Q: What is the target, and where is its site?

A: It is a PilT protein domain protein from Sphingobacteriaceae. The site is a mostly helical surface, with hydrophobic side chains bordered by polar and charged ones.

Q: Here is the target sequence: MDSKVFLDANFLLDFLLKRKGYDIAFQLLSLAQKRKIKAFTNPSIIQTISFYLQKNFDPTISKVLLLELLKILTIVETDQETILNALNSPIKDIEDAIHYYTVLKHQLDYLITNDIDFLKLDSSLISIKTPTDFLKLFQD

And the starting 73-residue minibinder: SPKKKKIMKKILKKFKKIFKISKERDENADDDDDDEDEEHSSVNLIFQLQETYAEAIANLDEKDLKVLFAALQ

This is the structural model for those sequences.
Amino acid sequence: MDSKVFLDANFLLDFLLKRKGYDIAFQLLSLAQKRKIKAFTNPSIIQTISFYLQKNFDPTISKVLLLELLKILTIVETDQETILNALNSPIKDIEDAIHYYTVLKHQLDYLITNDIDFLKLDSSLISIKTPTDFLKLFQD
Amino acid sequence: SPKKKKIMKKILKKFKKIFKISKERDENADDDDDDEDEEHSSVNLIFQLQETYAEAIANLDEKDLKVLFAALQ
């Protein structure tokens, strides 16, 4: 059974805007392209990356970039119950809490981030890894 | 300038080719796996869009970019 991996906005922007971390992001998304993993994101992240894409590309190009990306990624939804659980949790960053509980709700295996504070939430419930540390699991 | 028009036509053709491939892969989205054709995979189409856009920015001014992108709509 393939690992189910949640990707945040900064990871996807590293890939789309060729920022620091592009090569690692390319490798991880190539695994998803080859169906070695199942990659997920959510509608709020798509809205966030769309805002930054349109600052860097013409809208016509931005749409094709997003359409191609969504052939690799699957959207998971965040309902009101999940948001309420996140807001009632001890996690202080509201966006991180919502992503954490979205991952739990959909029973995803990994959350991928470079955010140092988010990485501290790594546990037996959700494995939270940097893109580099996640890729090391496929060296075996 | 005739040199600039030639460059714009070349870049426009590159974008149109990428868009055609993107549209064709969407229409042929079954489980018949084209992973062996990585040249046309989504990660590589995104790379080609990024490269072609960088080429457009490097060679064309704002007026010509507006003409180019209008032609793609």

How do they meet?

A: The binder's second helix lies along the site, flanked by its first and third. All structures and outcomes here are computational predictions, plausible but not checked by measurement.

Q: With the starting design as the baseline, what do the binder mutations Ser22Met, Ser42Gly, Ile46Met and Leu72Phe do?

A: The calculation strongly disfavors them, and finds no reliable pose. In the baseline, both serines hydrogen-bond to target Glu68, while Ile46 sits against target Phe15, Leu65, Glu68 and Leu69. Losing the hydroxyls may matter, though simultaneous mutations cannot be judged separately.

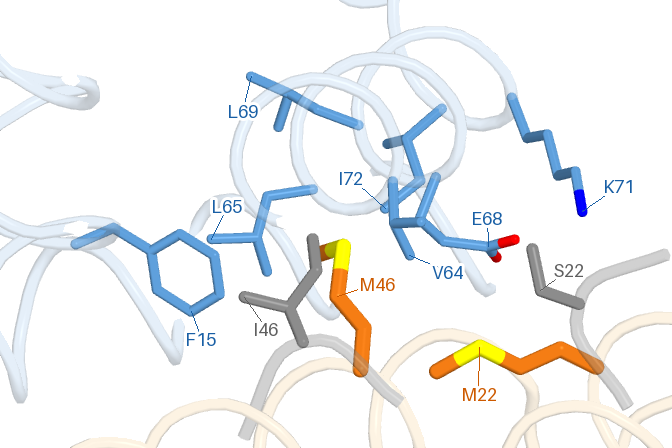
Ile46Met and Ser22Met, old side chains gray and new ones orange, with target residues including Phe15, Leu65 and Glu68 in blue. In every panel, a dashed line is a polar contact in that particular model; the discussion ignores those that don't recur across predictions.

Q: What about Ser41Tyr, Gln50Leu, Phe69Ile and Leu72Asn?

A: The predicted effect is strongly negative, with the binder's placement uncertain. Gln50 normally hydrogen-bonds to the backbone of target Phe15 and Leu16, which leucine's side chain cannot do. Phe69's ring, which rests on target Asp58 and Ile61, also goes.

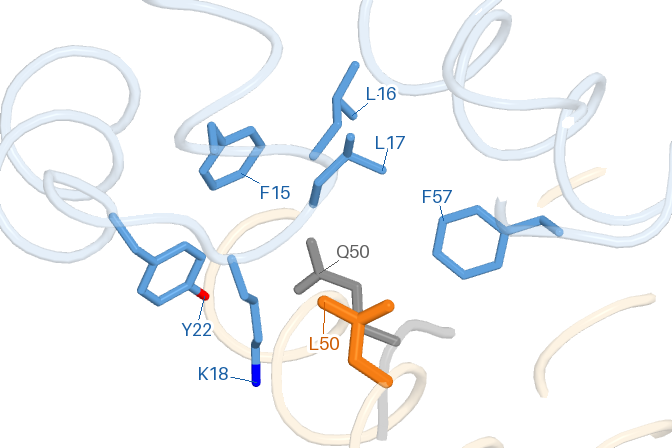
Gln50Leu, overlaid on the baseline pose, with target Phe15, Leu16 and Lys18.

Q: And Phe19Leu, Val43Ile, Leu45Asn and Phe47His?

A: This variant badly underperforms in silico, and no dependable complex emerges. In the baseline, Val43 nestles against target Phe15, Phe26 and Leu29, Leu45 against target Glu68, and Phe47 against target Lys18. Making the latter two polar may weaken that packing.

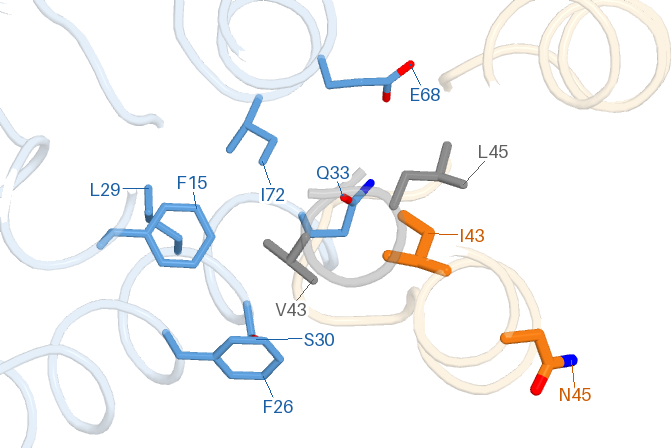
Val43Ile and Leu45Asn, overlaid on the baseline pose, with target Phe26, Leu29 and Glu68.

Q: How do Asp31Asn, Glu38Asp, Ile46Asn and Gln50Glu fare?

A: They are predicted to be highly deleterious, leaving the pose unresolved. The two loop residues only graze the target. Likelier causes are a polar asparagine in Ile46's largely hydrophobic seat, and a glutamate that cannot donate hydrogen bonds as Gln50 does.

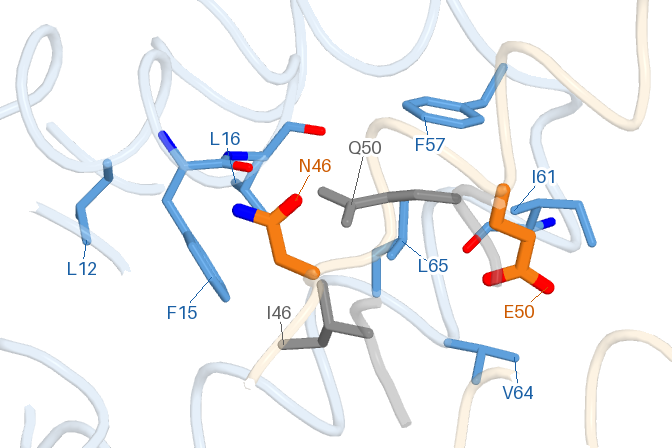
Ile46Asn and Gln50Glu, overlaid on the baseline pose, with target Phe15, Leu16 and Leu65.

Q: What happens with Phe15Leu, Arg25Met, Leu49Phe and Phe69Leu?

A: They are expected to hurt considerably; the model cannot place the binder with confidence. Binder Phe15 and Phe69 both meet target Ile61, and Leu49 meets target Val64 and Leu65. These side chains stay hydrophobic, so shape may matter as well.

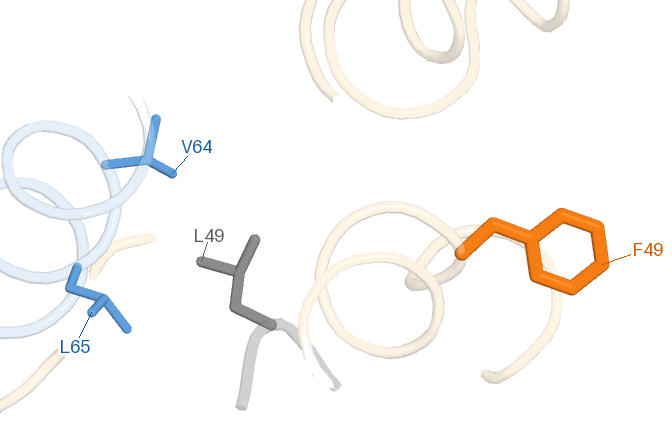
Leu49Phe, overlaid on the baseline pose, with target Val64 and Leu65.

Q: And Phe19Gln, Ser22Glu, Ser41Asn and Tyr53Ile?

A: These are heavily disfavored by the calculation. Ile53 keeps tyrosine's contacts with target Phe57 and Ile61 and adds Leu65, but positions 19 and 41 lose steady contact. Glu22 replaces a hydrogen bond to target Glu68 with probable charge repulsion. Elsewhere, Val43's backbone bond to target Gln33 disappears, as do Gln50's packing and Glu51's salt bridge with target Lys18.

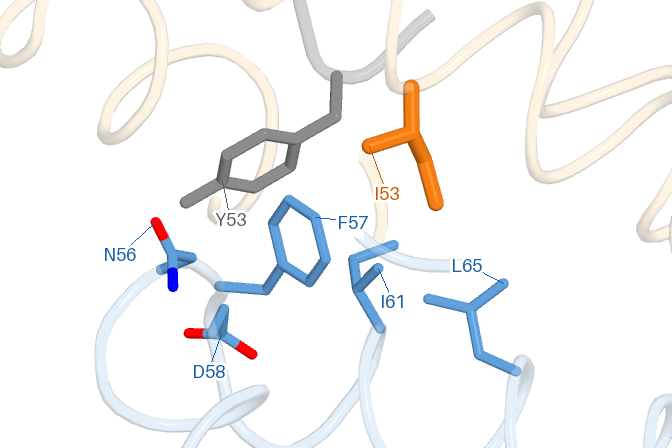
Tyr53Ile with target Phe57, Ile61 and Leu65.

Q: What of Ser22Val, Ser41Arg, Tyr53Lys and Phe69Ile?

A: The variant falls far short of the baseline in silico, without a trustworthy pose. Valine lacks Ser22's hydroxyl for target Glu68, and lysine puts a charge where Tyr53's ring lies on target Phe57 and Ile61. Either could contribute.

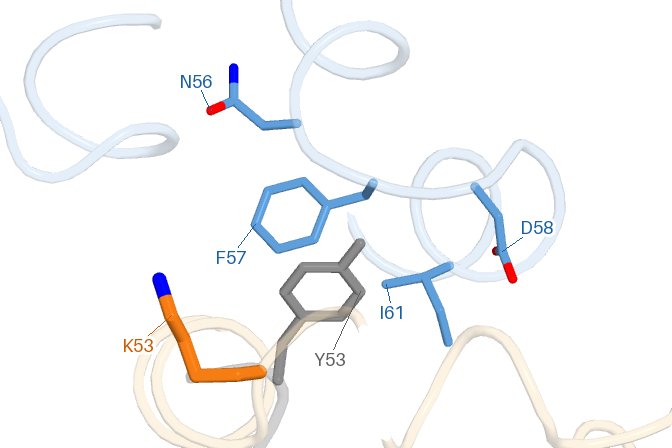
Tyr53Lys with target Phe57, Asp58 and Ile61.

Q: How about Arg25His, Asp26Glu, Leu45Gln and Leu72Met?

A: The predicted effect is sharply negative. Yet Gln45 still lies against target Glu68, and Met72 now rests on target Thr60 and Ile61, which leucine only skimmed. Position 26 loosens from target Lys71, but the contacts do not explain so large a drop.

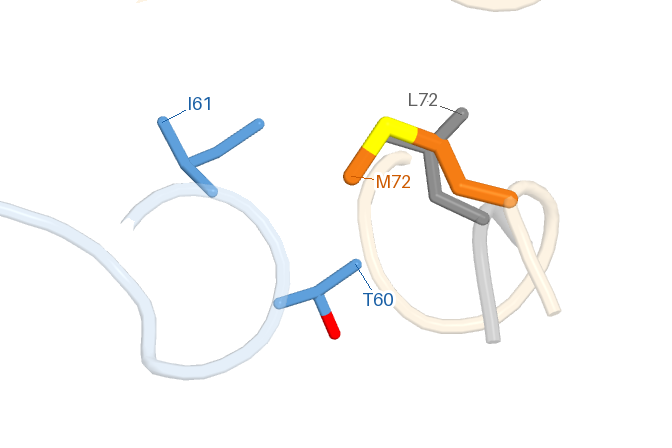
Leu72Met with target Thr60 and Ile61.

Q: What do Phe15His, Ser22Lys and Gln50Glu do?

A: They are expected to hurt badly, and the pose becomes unreliable. Lysine might seem a good partner for target Glu68, but position 22 also adjoins target Lys71. Histidine brings polarity beside target Ile61, and Gln50's donor group is again missing.

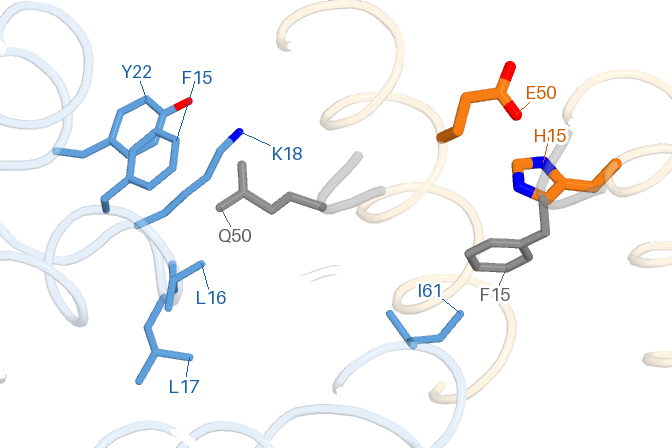
Gln50Glu and Phe15His, overlaid on the baseline pose, with target Leu16, Lys18 and Ile61.

Q: And Phe15Ile, Ser42Tyr, Glu51Trp and Phe69Arg?

A: The set is predicted to be severely deleterious, with no convincing placement. Ser42 fits among target Gln33, Glu68 and Ile72, where tyrosine may be too bulky. Tryptophan also cannot form Glu51's salt bridge with target Lys18.

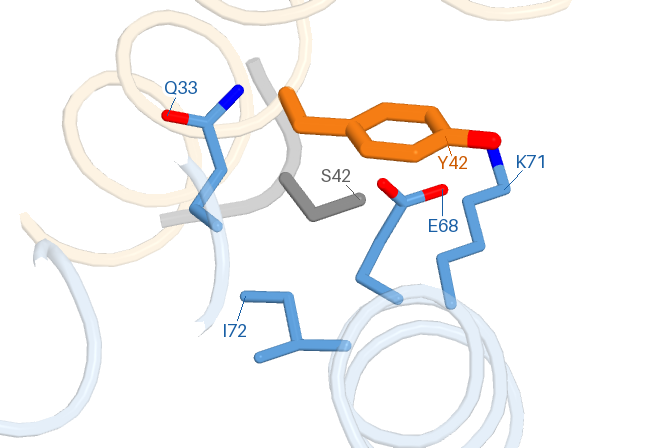
Ser42Tyr with target Gln33, Glu68 and Ile72.

Q: What about Ile46Val, Gln50Lys and Tyr53Glu?

A: The calculation disfavors them by a wide margin and settles on no pose. Valine shortens Ile46's reach toward target Leu65 and Leu69. Lys50 would bring like charge near target Lys18, and Glu53 near target Asp58, both plausible liabilities.

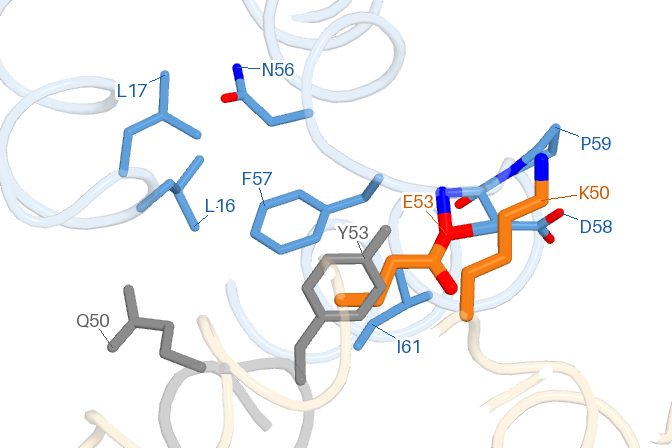
Tyr53Glu and Gln50Lys with target Leu16, Phe57 and Asp58.

Q: And Ser22Leu, Val43Ala and Tyr53Ala?

A: Together they underperform greatly in silico, with the complex left uncertain. The alanines probably leave gaps against target Phe26, Leu29, Phe57 and Ile61, while leucine removes the hydroxyl that bonds to target Glu68.

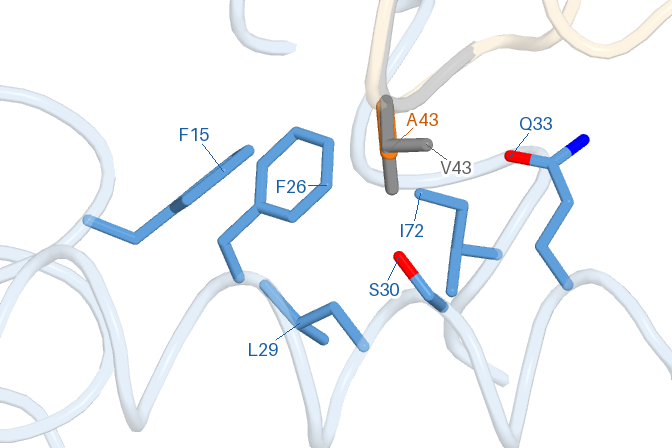
Val43Ala with target Phe15, Phe26 and Leu29.

Q: How do Asp26Ser, Asp30Gly, Asp37Pro and Ser41Thr fare?

A: Their predicted effect is positive, and this variant becomes the baseline. Thr41 rests on target Gln33 as serine did, Ser26 only brushes target Lys71, and positions 30 and 37 still make no lasting contact. The contacts do not explain the gain; reduced negative charge or an altered loop shape might.

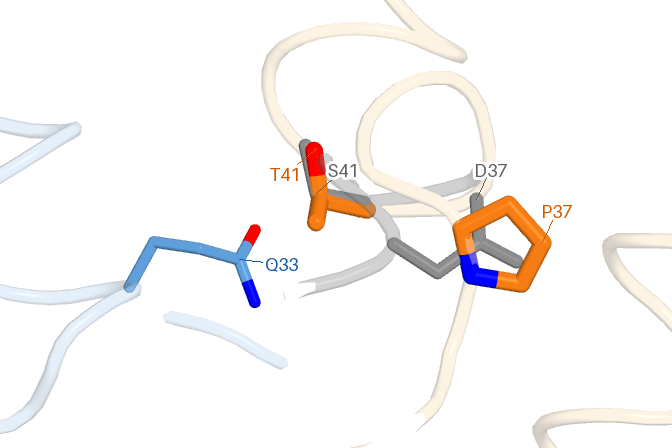
Ser41Thr and Asp37Pro with target Gln33.

Q: On that baseline, what do Phe19Ile, Ser42Thr, Val43Ile and Tyr53Asp do?

A: They are expected to hurt substantially, and no firm pose results. Here Ser42 hydrogen-bonds to both the side chain and backbone of target Glu68, so even an extra methyl could intrude. Aspartate replaces Tyr53, which bonds to target Asp58's backbone, with a potentially repelling charge.

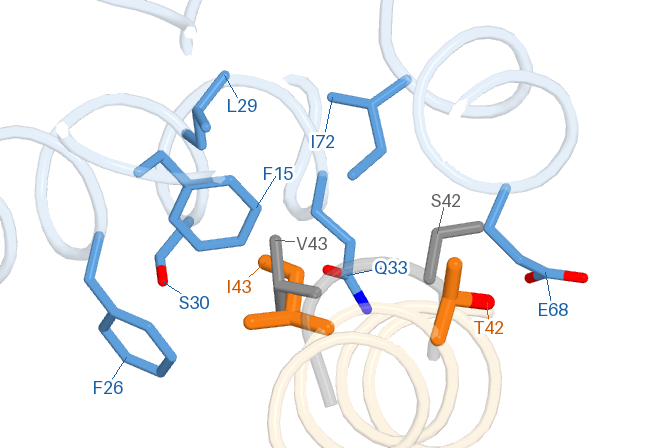
Val43Ile and Ser42Thr with target Phe26, Gln33 and Glu68.

Q: And Phe19Asn, Phe69Met and Gln73Asn?

A: This variant is strongly disfavored by the calculation, its placement doubtful. Phe19 covers target Thr60, Ile61 and Val64, a patch that small, polar asparagine probably suits poorly. Phe69's ring also leaves target Asp58, whereas Gln73 has little contact to lose.

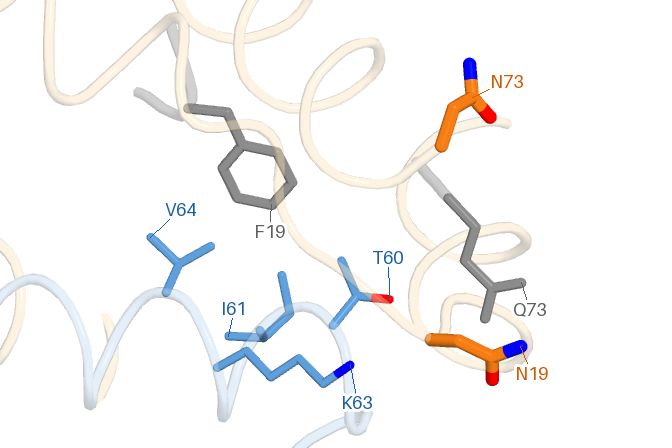
Phe19Asn and Gln73Asn, overlaid on the baseline pose, with target Thr60, Ile61 and Val64.

Q: What about Ser22Trp, Leu45Lys and Phe47Ile?

A: They are predicted to be markedly deleterious. Trp22 lies against target Leu67 and Glu68 but loses the hydrogen bonds to target Glu68 and Lys71. Lys45 brings like charge near target Lys71. Ile47 trades target Lys18 for Phe15 and Phe26, and Glu51's salt bridge vanishes. The new packing apparently cannot offset these losses.

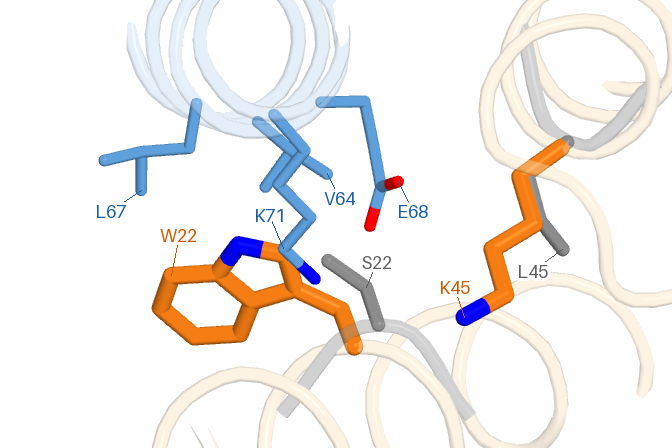
Ser22Trp and Leu45Lys with target Leu67, Glu68 and Lys71.

Q: And Phe19Leu, Ala29Pro and Val43Leu?

A: This variant outperforms the baseline in silico and replaces it. Leu43 keeps valine's contacts with target Phe26, Leu29 and Gln33 and extends to target Phe15, Ser30 and Ile72. Leu19 touches only target Val64, while binder Leu49 gains target Ile61; Pro29 has no steady contact. Fuller packing at 43 is a plausible cause, though not isolated. Phe19Leu also appeared in a disfavored variant, so its company seems to matter.

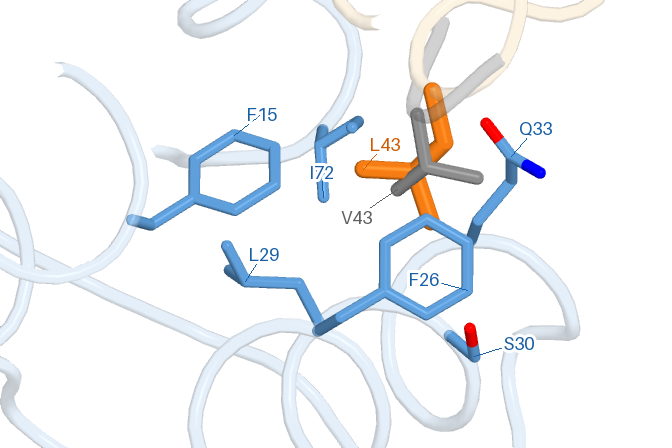
Val43Leu with target Phe15, Phe26, Leu29 and Ile72.

Q: Which design is best overall?

A: That one, which has a confidently predicted interface and carries Phe19Leu, Asp26Ser, Ala29Pro, Asp30Gly, Asp37Pro, Ser41Thr and Val43Leu: SPKKKKIMKKILKKFKKILKISKERSENPGDDDDDEPEEHTSLNLIFQLQETYAEAIANLDEKDLKVLFAALQ

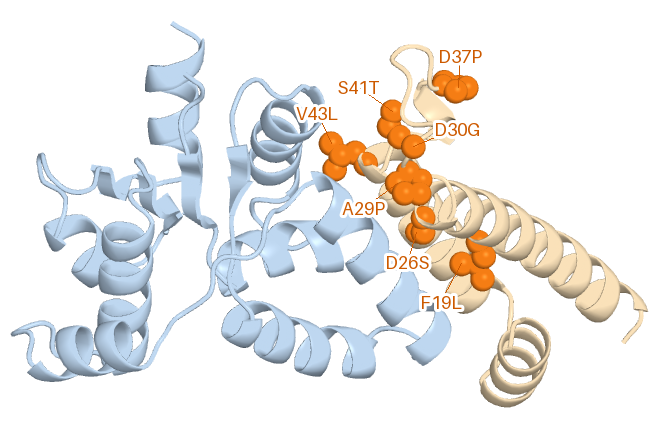
The final complex, target pale blue and binder pale orange, with side chains that differ from the start as orange spheres.

Q: What does this target want from a binder?

A: The predictions favor a hydrophobic face on the second helix: Leu43 against target Phe15, Phe26 and Leu29, Ile46 and Leu49 around target Leu65, and Tyr53 on target Phe57 and Ile61. Binder Phe15, Leu19, Leu45, Phe47 and Phe69 add flanking packing.

They also favor precise polar partners: small Ser22 and Ser42 for target Glu68, Gln50 for the backbone of target Phe15 and Leu16, and Glu51 for target Lys18. In the final model, Arg25 also pairs with target Glu68, and Ser26 hydrogen-bonds to target Lys71.

They argue against replacing Ser22, Ser42 or Gln50, shrinking or charging the central hydrophobic residues, and placing like charges beside target Glu68 or Lys71. Since the mutations always come in groups, each of these preferences remains an inference.